# Reshaping a nanobody interface on an isomerase

The target is 5-carboxymethyl-2-hydroxymuconate Delta-isomerase from Motilimonas.

Target sequence: MPHLVLDFSEDLASTHDIPALLNAIHNTARDTGLFTPSAIKSRAKPYPFYRIGDMNESAKFLHLTVFLLKGRTDKEKYQFSQLMCRTLSELIDIPGSISVDVRDLDEEVYSKRLP

Starting nanobody, numbered sequentially along the chain: EVQLQASGGGLVQAGGSLRLSCAASGRLSIFGAVAWFRQAPGKEREFVTAIATKDNRTSYTDSVKGRFTISRDNAKNTVYLEMNSLKPEDTAVYYCATNLIVFRLSGLKEDELLYWGQGTQVTVSS

This is the structural model for those sequences.
Amino acid sequence: MPHLVLDFSEDLASTHDIPALLNAIHNTARDTGLFTPSAIKSRAKPYPFYRIGDMNESAKFLHLTVFLLKGRTDKEKYQFSQLMCRTLSELIDIPGSISVDVRDLDEEVYSKRLP
Amino acid sequence: EVQLQASGGGLVQAGGSLRLSCAASGRLSIFGAVAWFRQAPGKEREFVTAIATKDNRTSYTDSVKGRFTISRDNAKNTVYLEMNSLKPEDTAVYYCATNLIVFRLSGLKEDELLYWGQGTQVTVSS
Repeated sequence: MPHLVLDFSEDLASTHDIPALLNAIHNTARDTGLFTPSAIKSRAKPYPFYRIGDMNESAKFLHLTVFLLKGRTDKEKYQFSQLMCRTLSELIDIPGSISVDVRDLDEEVYSKRLP
Repeated sequence: EVQLQASGGGLVQAGGSLRLSCAASGRLSIFGAVAWFRQAPGKEREFVTAIATKDNRTSYTDSVKGRFTISRDNAKNTVYLEMNSLKPEDTAVYYCATNLIVFRLSGLKEDELLYWGQGTQVTVSS
């Protein structure tokens, strides 16, 4: 059930392999054993216009949002965010921002097509 | 769900040796550290040793330094605890535990570990 959503500075795609980054975060999540492998869904979206604090135009960003059903502790979610942040940071060195956030989905309003 | 399984406990005479194993359902190389804790009867669970899975840095509580060795085998996805020169004071239930990210190895607290295996009994007779 996790959705992994990678927002990124569009111009990174010209110098970095974004599909490879997406596969790395997907495989890291899978390899933890926290999730049924077929339930992990990952996507990436470019942003052509962005600003990173007061940094100059060379600054870039990567932001991963992880959506998962509620029920895990804040400690586990925080450590998972740190694992994912490390995974991104080891694969890409950019001036600017790399961040990860974990969000609970409310199961009372979440639906997916049953197999 | 992450599953841990500790095994290899038993009864041994003082001065003897045992090797404990900790196997995991997730890939151990992804986790931050694997730690061993122990709990003697009537006492709190205490830190014994840990290994950081990325670079194999290790930490040991003072009472086991020089006698216990933690190691891992990535091919078998297993962490080992070699226990030598065992003393009656080492009698305890031994637990393996892991977390997703390591903050520090020395002085790890019980509440810093996310996933715990069932314990394995080690009994050292005098």

All structures and binding effects described here are computed predictions, not experimental measurements.

## CDR3 along the target's Lys75–Arg86 helix

Round 1 makes the binder replacements Asn99Lys, Ile101Arg and Tyr115His in CDR3, and predicted affinity falls sharply. In the starting design, Asn99 only grazes target Gln79, Ile101 lies against target Gln79, Gln82 and Arg86, and Tyr115 touches target Leu34 and hydrogen-bonds to Glu76. The variant cannot be placed reliably. Added positive charge may be unwelcome beside a helix bearing Lys75 and Arg86. The starting design remains the parent.

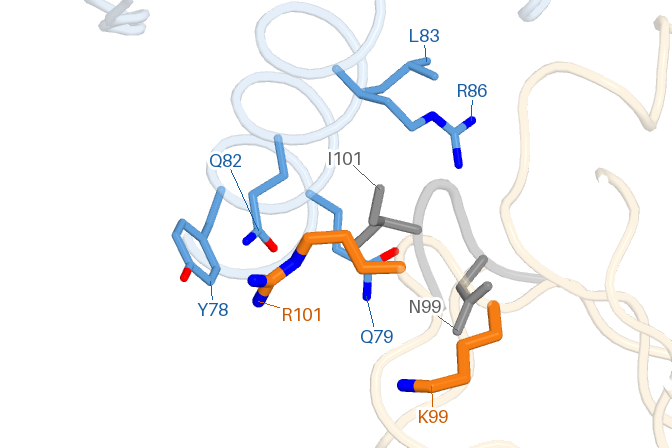
Ile101Arg and Asn99Lys laid onto the parent's pose, with old side chains gray, new ones orange, and target residues including Gln79, Gln82 and Arg86 blue. Throughout, dashed lines are the polar contacts of just the one model drawn; a bond that most other predictions lack is treated as absent in the text.

Round 2 tries Leu113Ile in CDR3, and computed binding goes up. Leucine only brushes target Lys75, whereas isoleucine hydrogen-bonds to it through the backbone. Branching closer to the main chain may favor a loop shape that allows this bond. The whole pose also shifts: in CDR1, Arg27 gives up its salt bridge with target Asp31 and settles against target Gly33, Ser29 meets target Thr32, and Ile30 takes over the backbone bond to Asp31. This variant becomes the parent.

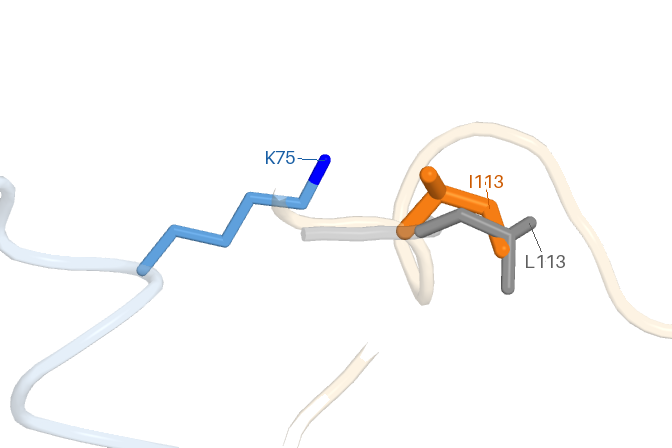
Leu113Ile beside target Lys75.

Round 3 combines Ile30Leu in CDR1 with Asn99Phe and Leu114Gln in CDR3, and is predicted to destabilize the complex severely. In the parent, Ile30 holds target Asp31, Asn99 skims target Gln79, and Leu114 rests on target Lys75, Glu76 and Gln79. Such polar residues have carbon-rich stems that leucine can cover. Glutamine may do this poorly, but without a dependable structure the cause stays open.

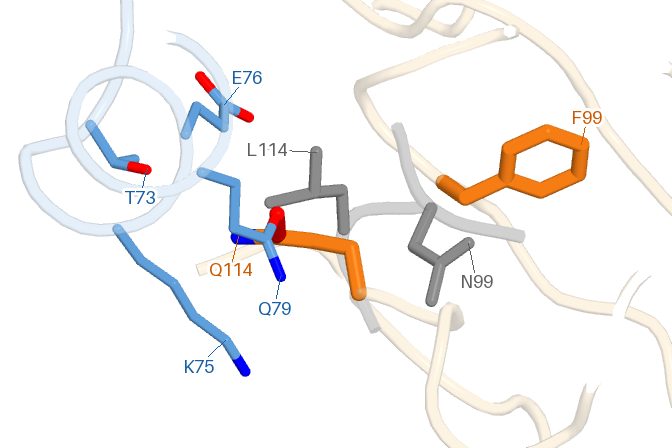
Leu114Gln and Asn99Phe near target Lys75, Glu76 and Gln79.

## CDR1 and Leu100 around the target's Gly33–Phe35 loop

Round 4 introduces Arg27Trp and Ser29Thr in CDR1 with Leu114Tyr, and the result is far inferior by the score. The parent's Arg27 hydrogen-bonds to the backbone of target Arg30 and Phe35, while Ser29 pairs backbone to backbone with target Thr32. Tryptophan lacks arginine's flexible reach, and tyrosine may be too bulky for Leu114's seat on the helix. Both explanations are tentative, as no trustworthy pose emerges.

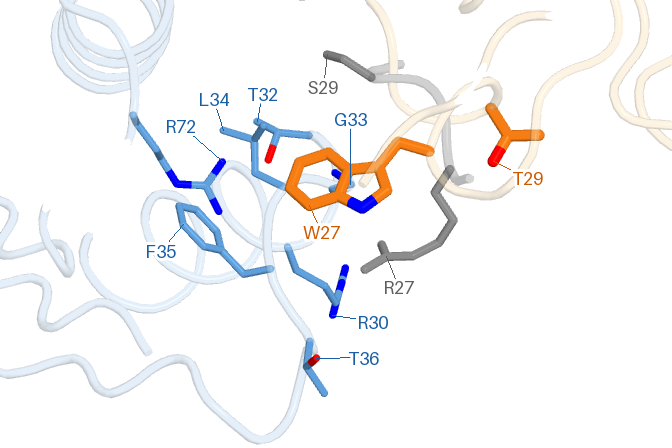
Arg27Trp and Ser29Thr laid onto the parent's pose near target Arg30, Thr32, Gly33 and Phe35.

With Leu28Trp, Ser29Ala and Leu100Pro in round 5, computed binding drops steeply. The parent's Leu28 has only glancing contact with target Asp31 and Thr32, and Ser29 sits against Thr32. Leu100, in CDR3, nestles among target Leu34, Gln79 and Phe80, with a backbone hydrogen bond to Gln79. Proline has no backbone NH and restricts loop shape, making it a plausible culprit, although the variant's contacts are unresolved.

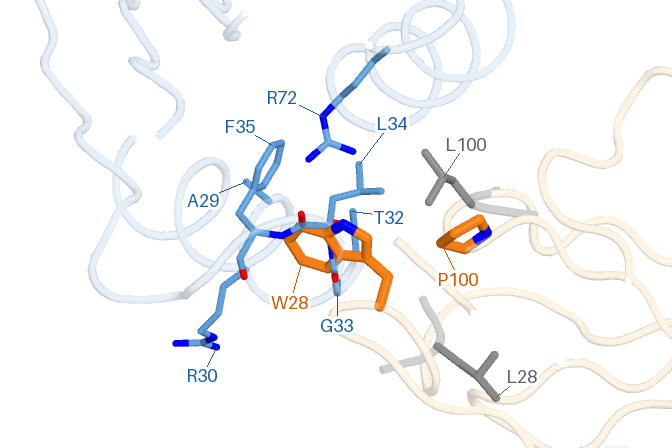
Leu100Pro and Leu28Trp laid onto the parent's pose near target Thr32, Gly33, Leu34 and Phe35.

## Where CDR1 and CDR3 meet near target Leu83

Round 6 tests Ile101Val alone, and predicted affinity falls. Valine keeps isoleucine's contacts with target Gln79, Gln82 and Leu83 but, being one carbon smaller, no longer reaches Arg86. That loss probably outweighs the closer contact that binder Tyr115 gains with target Glu76. The parent keeps Ile101.

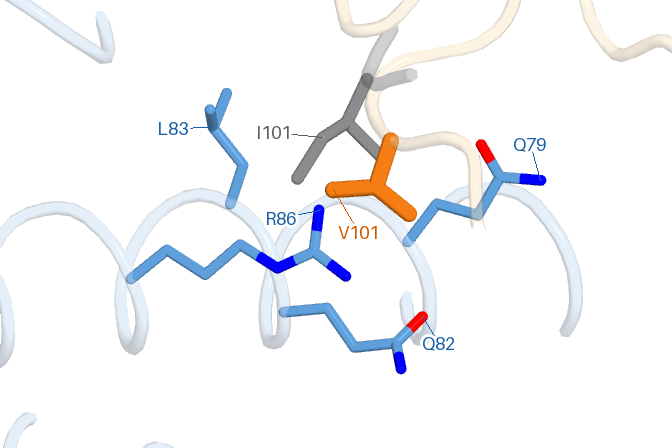
Ile101Val with target Gln79, Gln82, Leu83 and Arg86.

Round 7 brings Ile30Thr, Phe31Tyr and Ile101Ala, leaving computed binding about level. Thr30 loses the backbone bond to target Asp31 but adds contact with target Thr32 and Leu83. Where Phe31 lies against target Thr28, Asp31 and Leu83, tyrosine instead hydrogen-bonds to the backbone of Thr32. Ala101 lets go of target Leu83 and Arg86 while gaining a backbone bond to Gln79. Gains and losses may cancel, and the parent is retained.

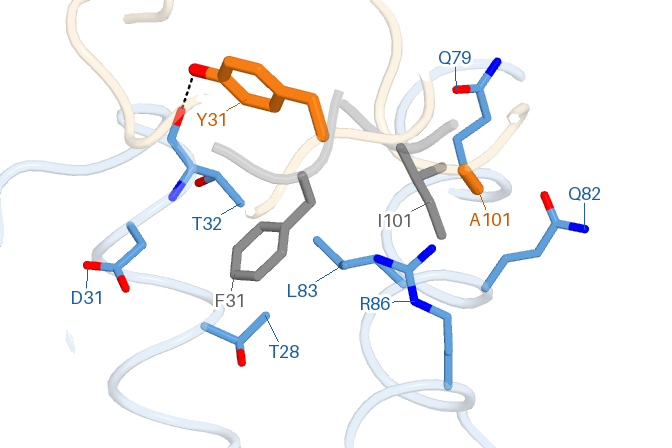
Phe31Tyr and Ile101Ala with target Thr28, Thr32, Gln79 and Leu83.

In round 8, Arg27His, Ser29Gln and Phe31Asn lower predicted affinity greatly. His27 loses arginine's bonds to the target backbone and merely grazes target Asp31. Gln29 touches target Thr32 and Leu83, while Asn31 leaves target Thr28 and Asp31 and hydrogen-bonds to Arg86. Binder Ile30 also releases Asp31, and Leu100 parts from target Leu34. The new contacts apparently cannot make up for unseating CDR1.

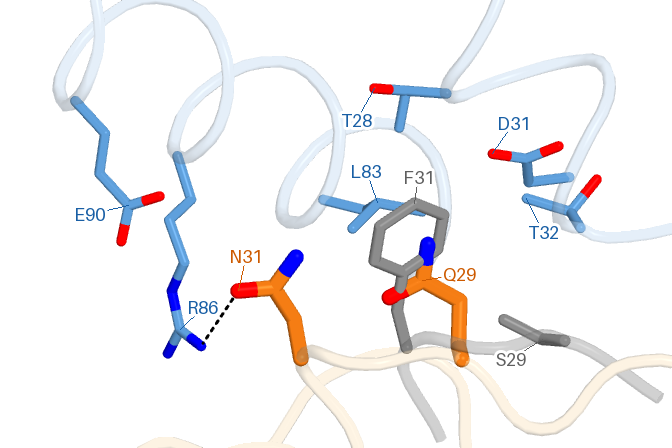
Phe31Asn and Ser29Gln with target Asp31, Thr32, Leu83 and Arg86.

## Around target Leu34, Lys75 and Gln79

Round 9 carries Arg27Leu, Ser29Gln and Leu100Gly, which together are predicted to destabilize the complex strongly. The variant's placement is uncertain, so only the parent offers clues. Leucine's side chain cannot reproduce Arg27's hydrogen bonds, glutamine adds bulk beside target Thr32, and glycine removes the side chain covering target Leu34 and Phe80. Any of these could contribute.

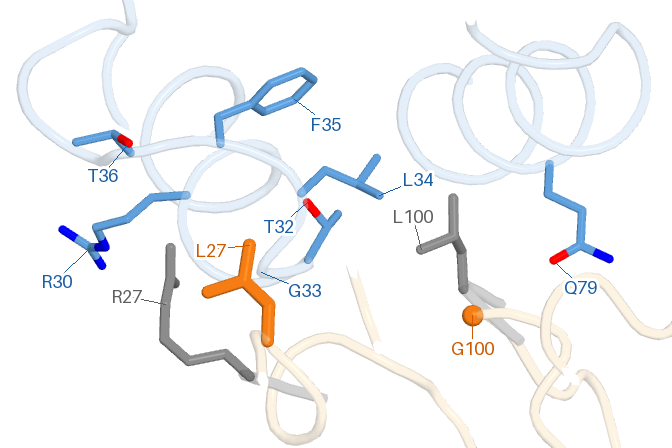
Arg27Leu and Leu100Gly laid onto the parent's pose near target Arg30, Leu34, Phe35 and Gln79.

Leu28Thr, Ile113Val and Tyr115Leu make up round 10, and computed binding goes far down. In the parent, Leu28 is marginal to the interface, the backbone of Ile113 bonds to target Lys75, and Tyr115 hydrogen-bonds to target Glu76. Leucine has no hydroxyl to offer that carboxylate, which may matter, but there is no reliable model of the new contacts.

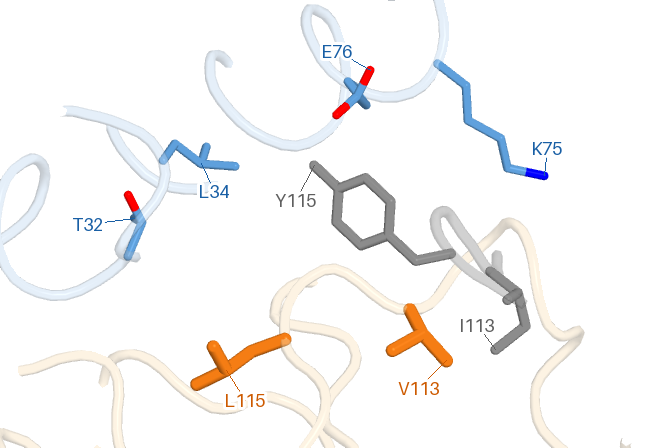
Ile113Val and Tyr115Leu with target Leu34, Lys75 and Glu76.

Round 11 changes CDR3 with Leu100Pro, Phe103Tyr and Asp111Glu, giving a design much inferior by the score. The parent's Phe103 leans on target Gln82, and Asp111 has a backbone hydrogen bond to target Lys75. No convincing pose is found. The replacements at those positions are conservative, so suspicion again falls on proline at Leu100's site by target Leu34 and Phe80, though it is not tested alone.

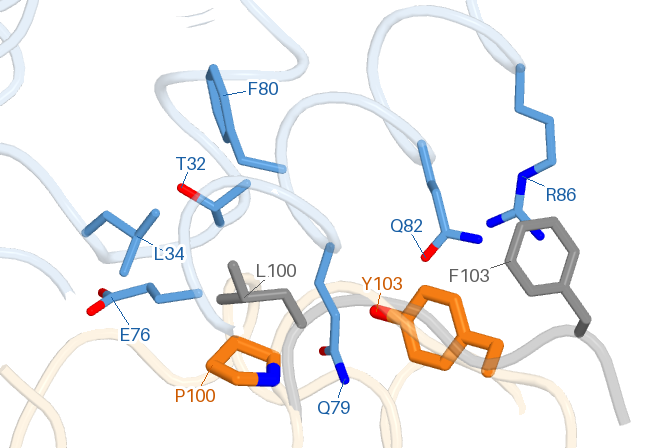
Leu100Pro and Phe103Tyr laid onto the parent's pose near target Leu34, Gln79, Phe80 and Gln82.

## Between target Thr28 and Arg86

Round 12 joins Phe31His, Ile101Val and Ile113Met, and predicted affinity rises. His31 preserves the ring's contacts with target Thr28, Asp31 and Leu83, adds Thr32, and hydrogen-bonds to the backbone of Thr28. A polar ring seems well suited to this partly polar surface. Met113 keeps the backbone bond to target Lys75.

Val101 touches only target Gln79 and Leu83, but binder Phe103 now covers target Arg86, and Tyr115 lies closer against target Glu76. Phe103's new contact may explain why valine is tolerated here despite its cost in round 6. No replacement can be credited individually, and all three pass into the new parent.

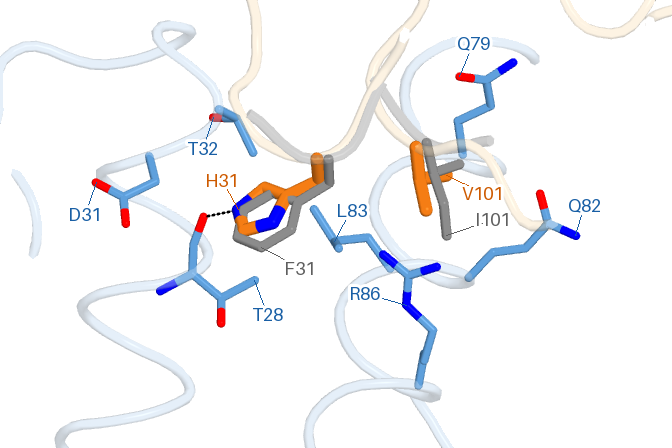
Phe31His and Ile101Val with target Thr28, Asp31, Thr32, Gln79, Leu83 and Arg86.

## The flanks of the interface and CDR2

Round 13 makes the single replacement Ser29Tyr, and computed binding goes down sharply. Tyrosine touches target Thr32 just as serine does, but its neighbors suffer. Arg27 leaves target Gly33, Ile30 loses its backbone bond to target Asp31, and His31 loses its bond to target Thr28. The large ring probably pushes CDR1 out of its close fit.

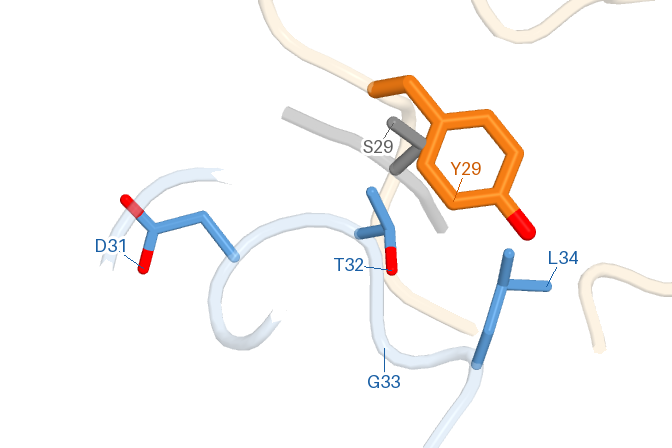
Ser29Tyr beside target Asp31, Thr32, Gly33 and Leu34.

Round 14 applies Phe103His, Leu114Asn and Tyr115Arg, with a large fall in predicted affinity. His103 scarcely reaches target Gln82 and Arg86, both covered by phenylalanine. Asn114 trades leucine's broad contact with the helix for a hydrogen bond to target Gln79, while Leu100 loses its own bond to that residue. Arg115 forms a salt bridge with target Glu76 but also approaches the like charge of target Arg72. These polar interactions seem a poor exchange for the lost packing.

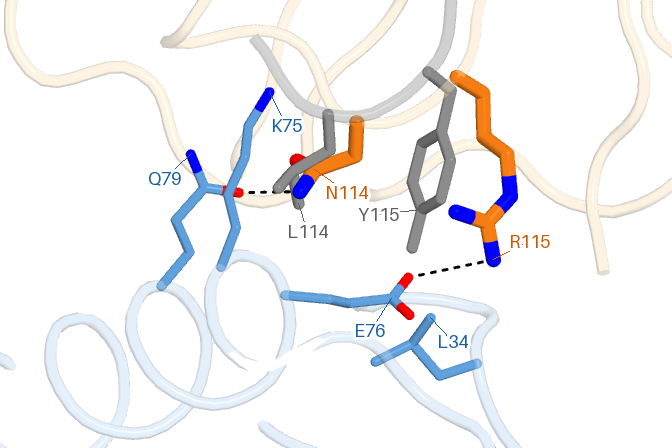
Leu114Asn and Tyr115Arg with target Leu34, Lys75, Glu76 and Gln79.

Round 15 tries Asn56Gly in CDR2, and computed binding is essentially unchanged. Neither residue makes lasting contact with the target, which is consistent with the outcome. The parent stays.

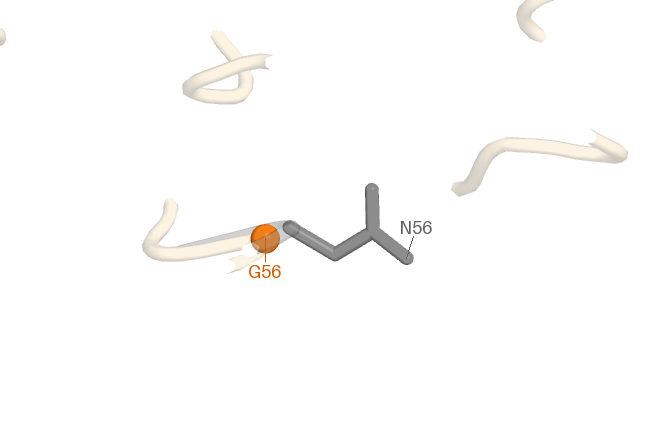
Asn56Gly, with no target residue close enough to be drawn.

## The interface as a whole

The best design is the one from round 12. It differs from the start by Phe31His, Ile101Val and Leu113Met, is far superior to it by the score, and has a confidently predicted interface.

Final sequence: EVQLQASGGGLVQAGGSLRLSCAASGRLSIHGAVAWFRQAPGKEREFVTAIATKDNRTSYTDSVKGRFTISRDNAKNTVYLEMNSLKPEDTAVYYCATNLVVFRLSGLKEDEMLYWGQGTQVTVSS

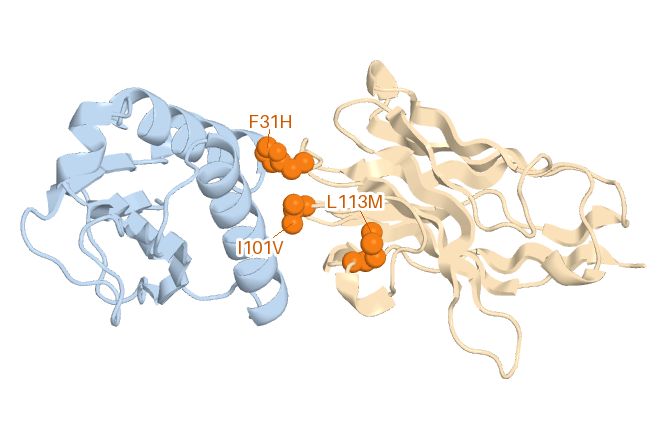
The final complex, with the target pale blue, the binder pale orange, and side chains that differ from the start as orange spheres.

The predictions favor a CDR1 that fits closely against the target's backbone from Thr28 to Gly33. That means a long hydrogen-bond donor such as arginine at binder position 27, a small serine at 29, Ile30 against target Asp31, and a ring at 31, with histidine in the best combination.

In CDR3, they favor nonpolar side chains along the target's Lys75–Arg86 helix: Leu100 over target Leu34 and Phe80, a branched residue at 101, Phe103 by target Gln82 and Arg86, and Leu114 across target Lys75, Glu76 and Gln79. Tyr115 supplies a hydrogen bond to target Glu76. Binder positions 111 to 113 contribute through backbone bonds, with either isoleucine or methionine at 113.

The clearest things to avoid are a bulky ring at 29 and trimming Ile101 to valine on its own. The predictions also disfavor proline or glycine at 100, added positive charge in CDR3, and replacing Arg27, Leu114 or Tyr115, although these warnings rest on combined replacements whose individual effects remain unknown.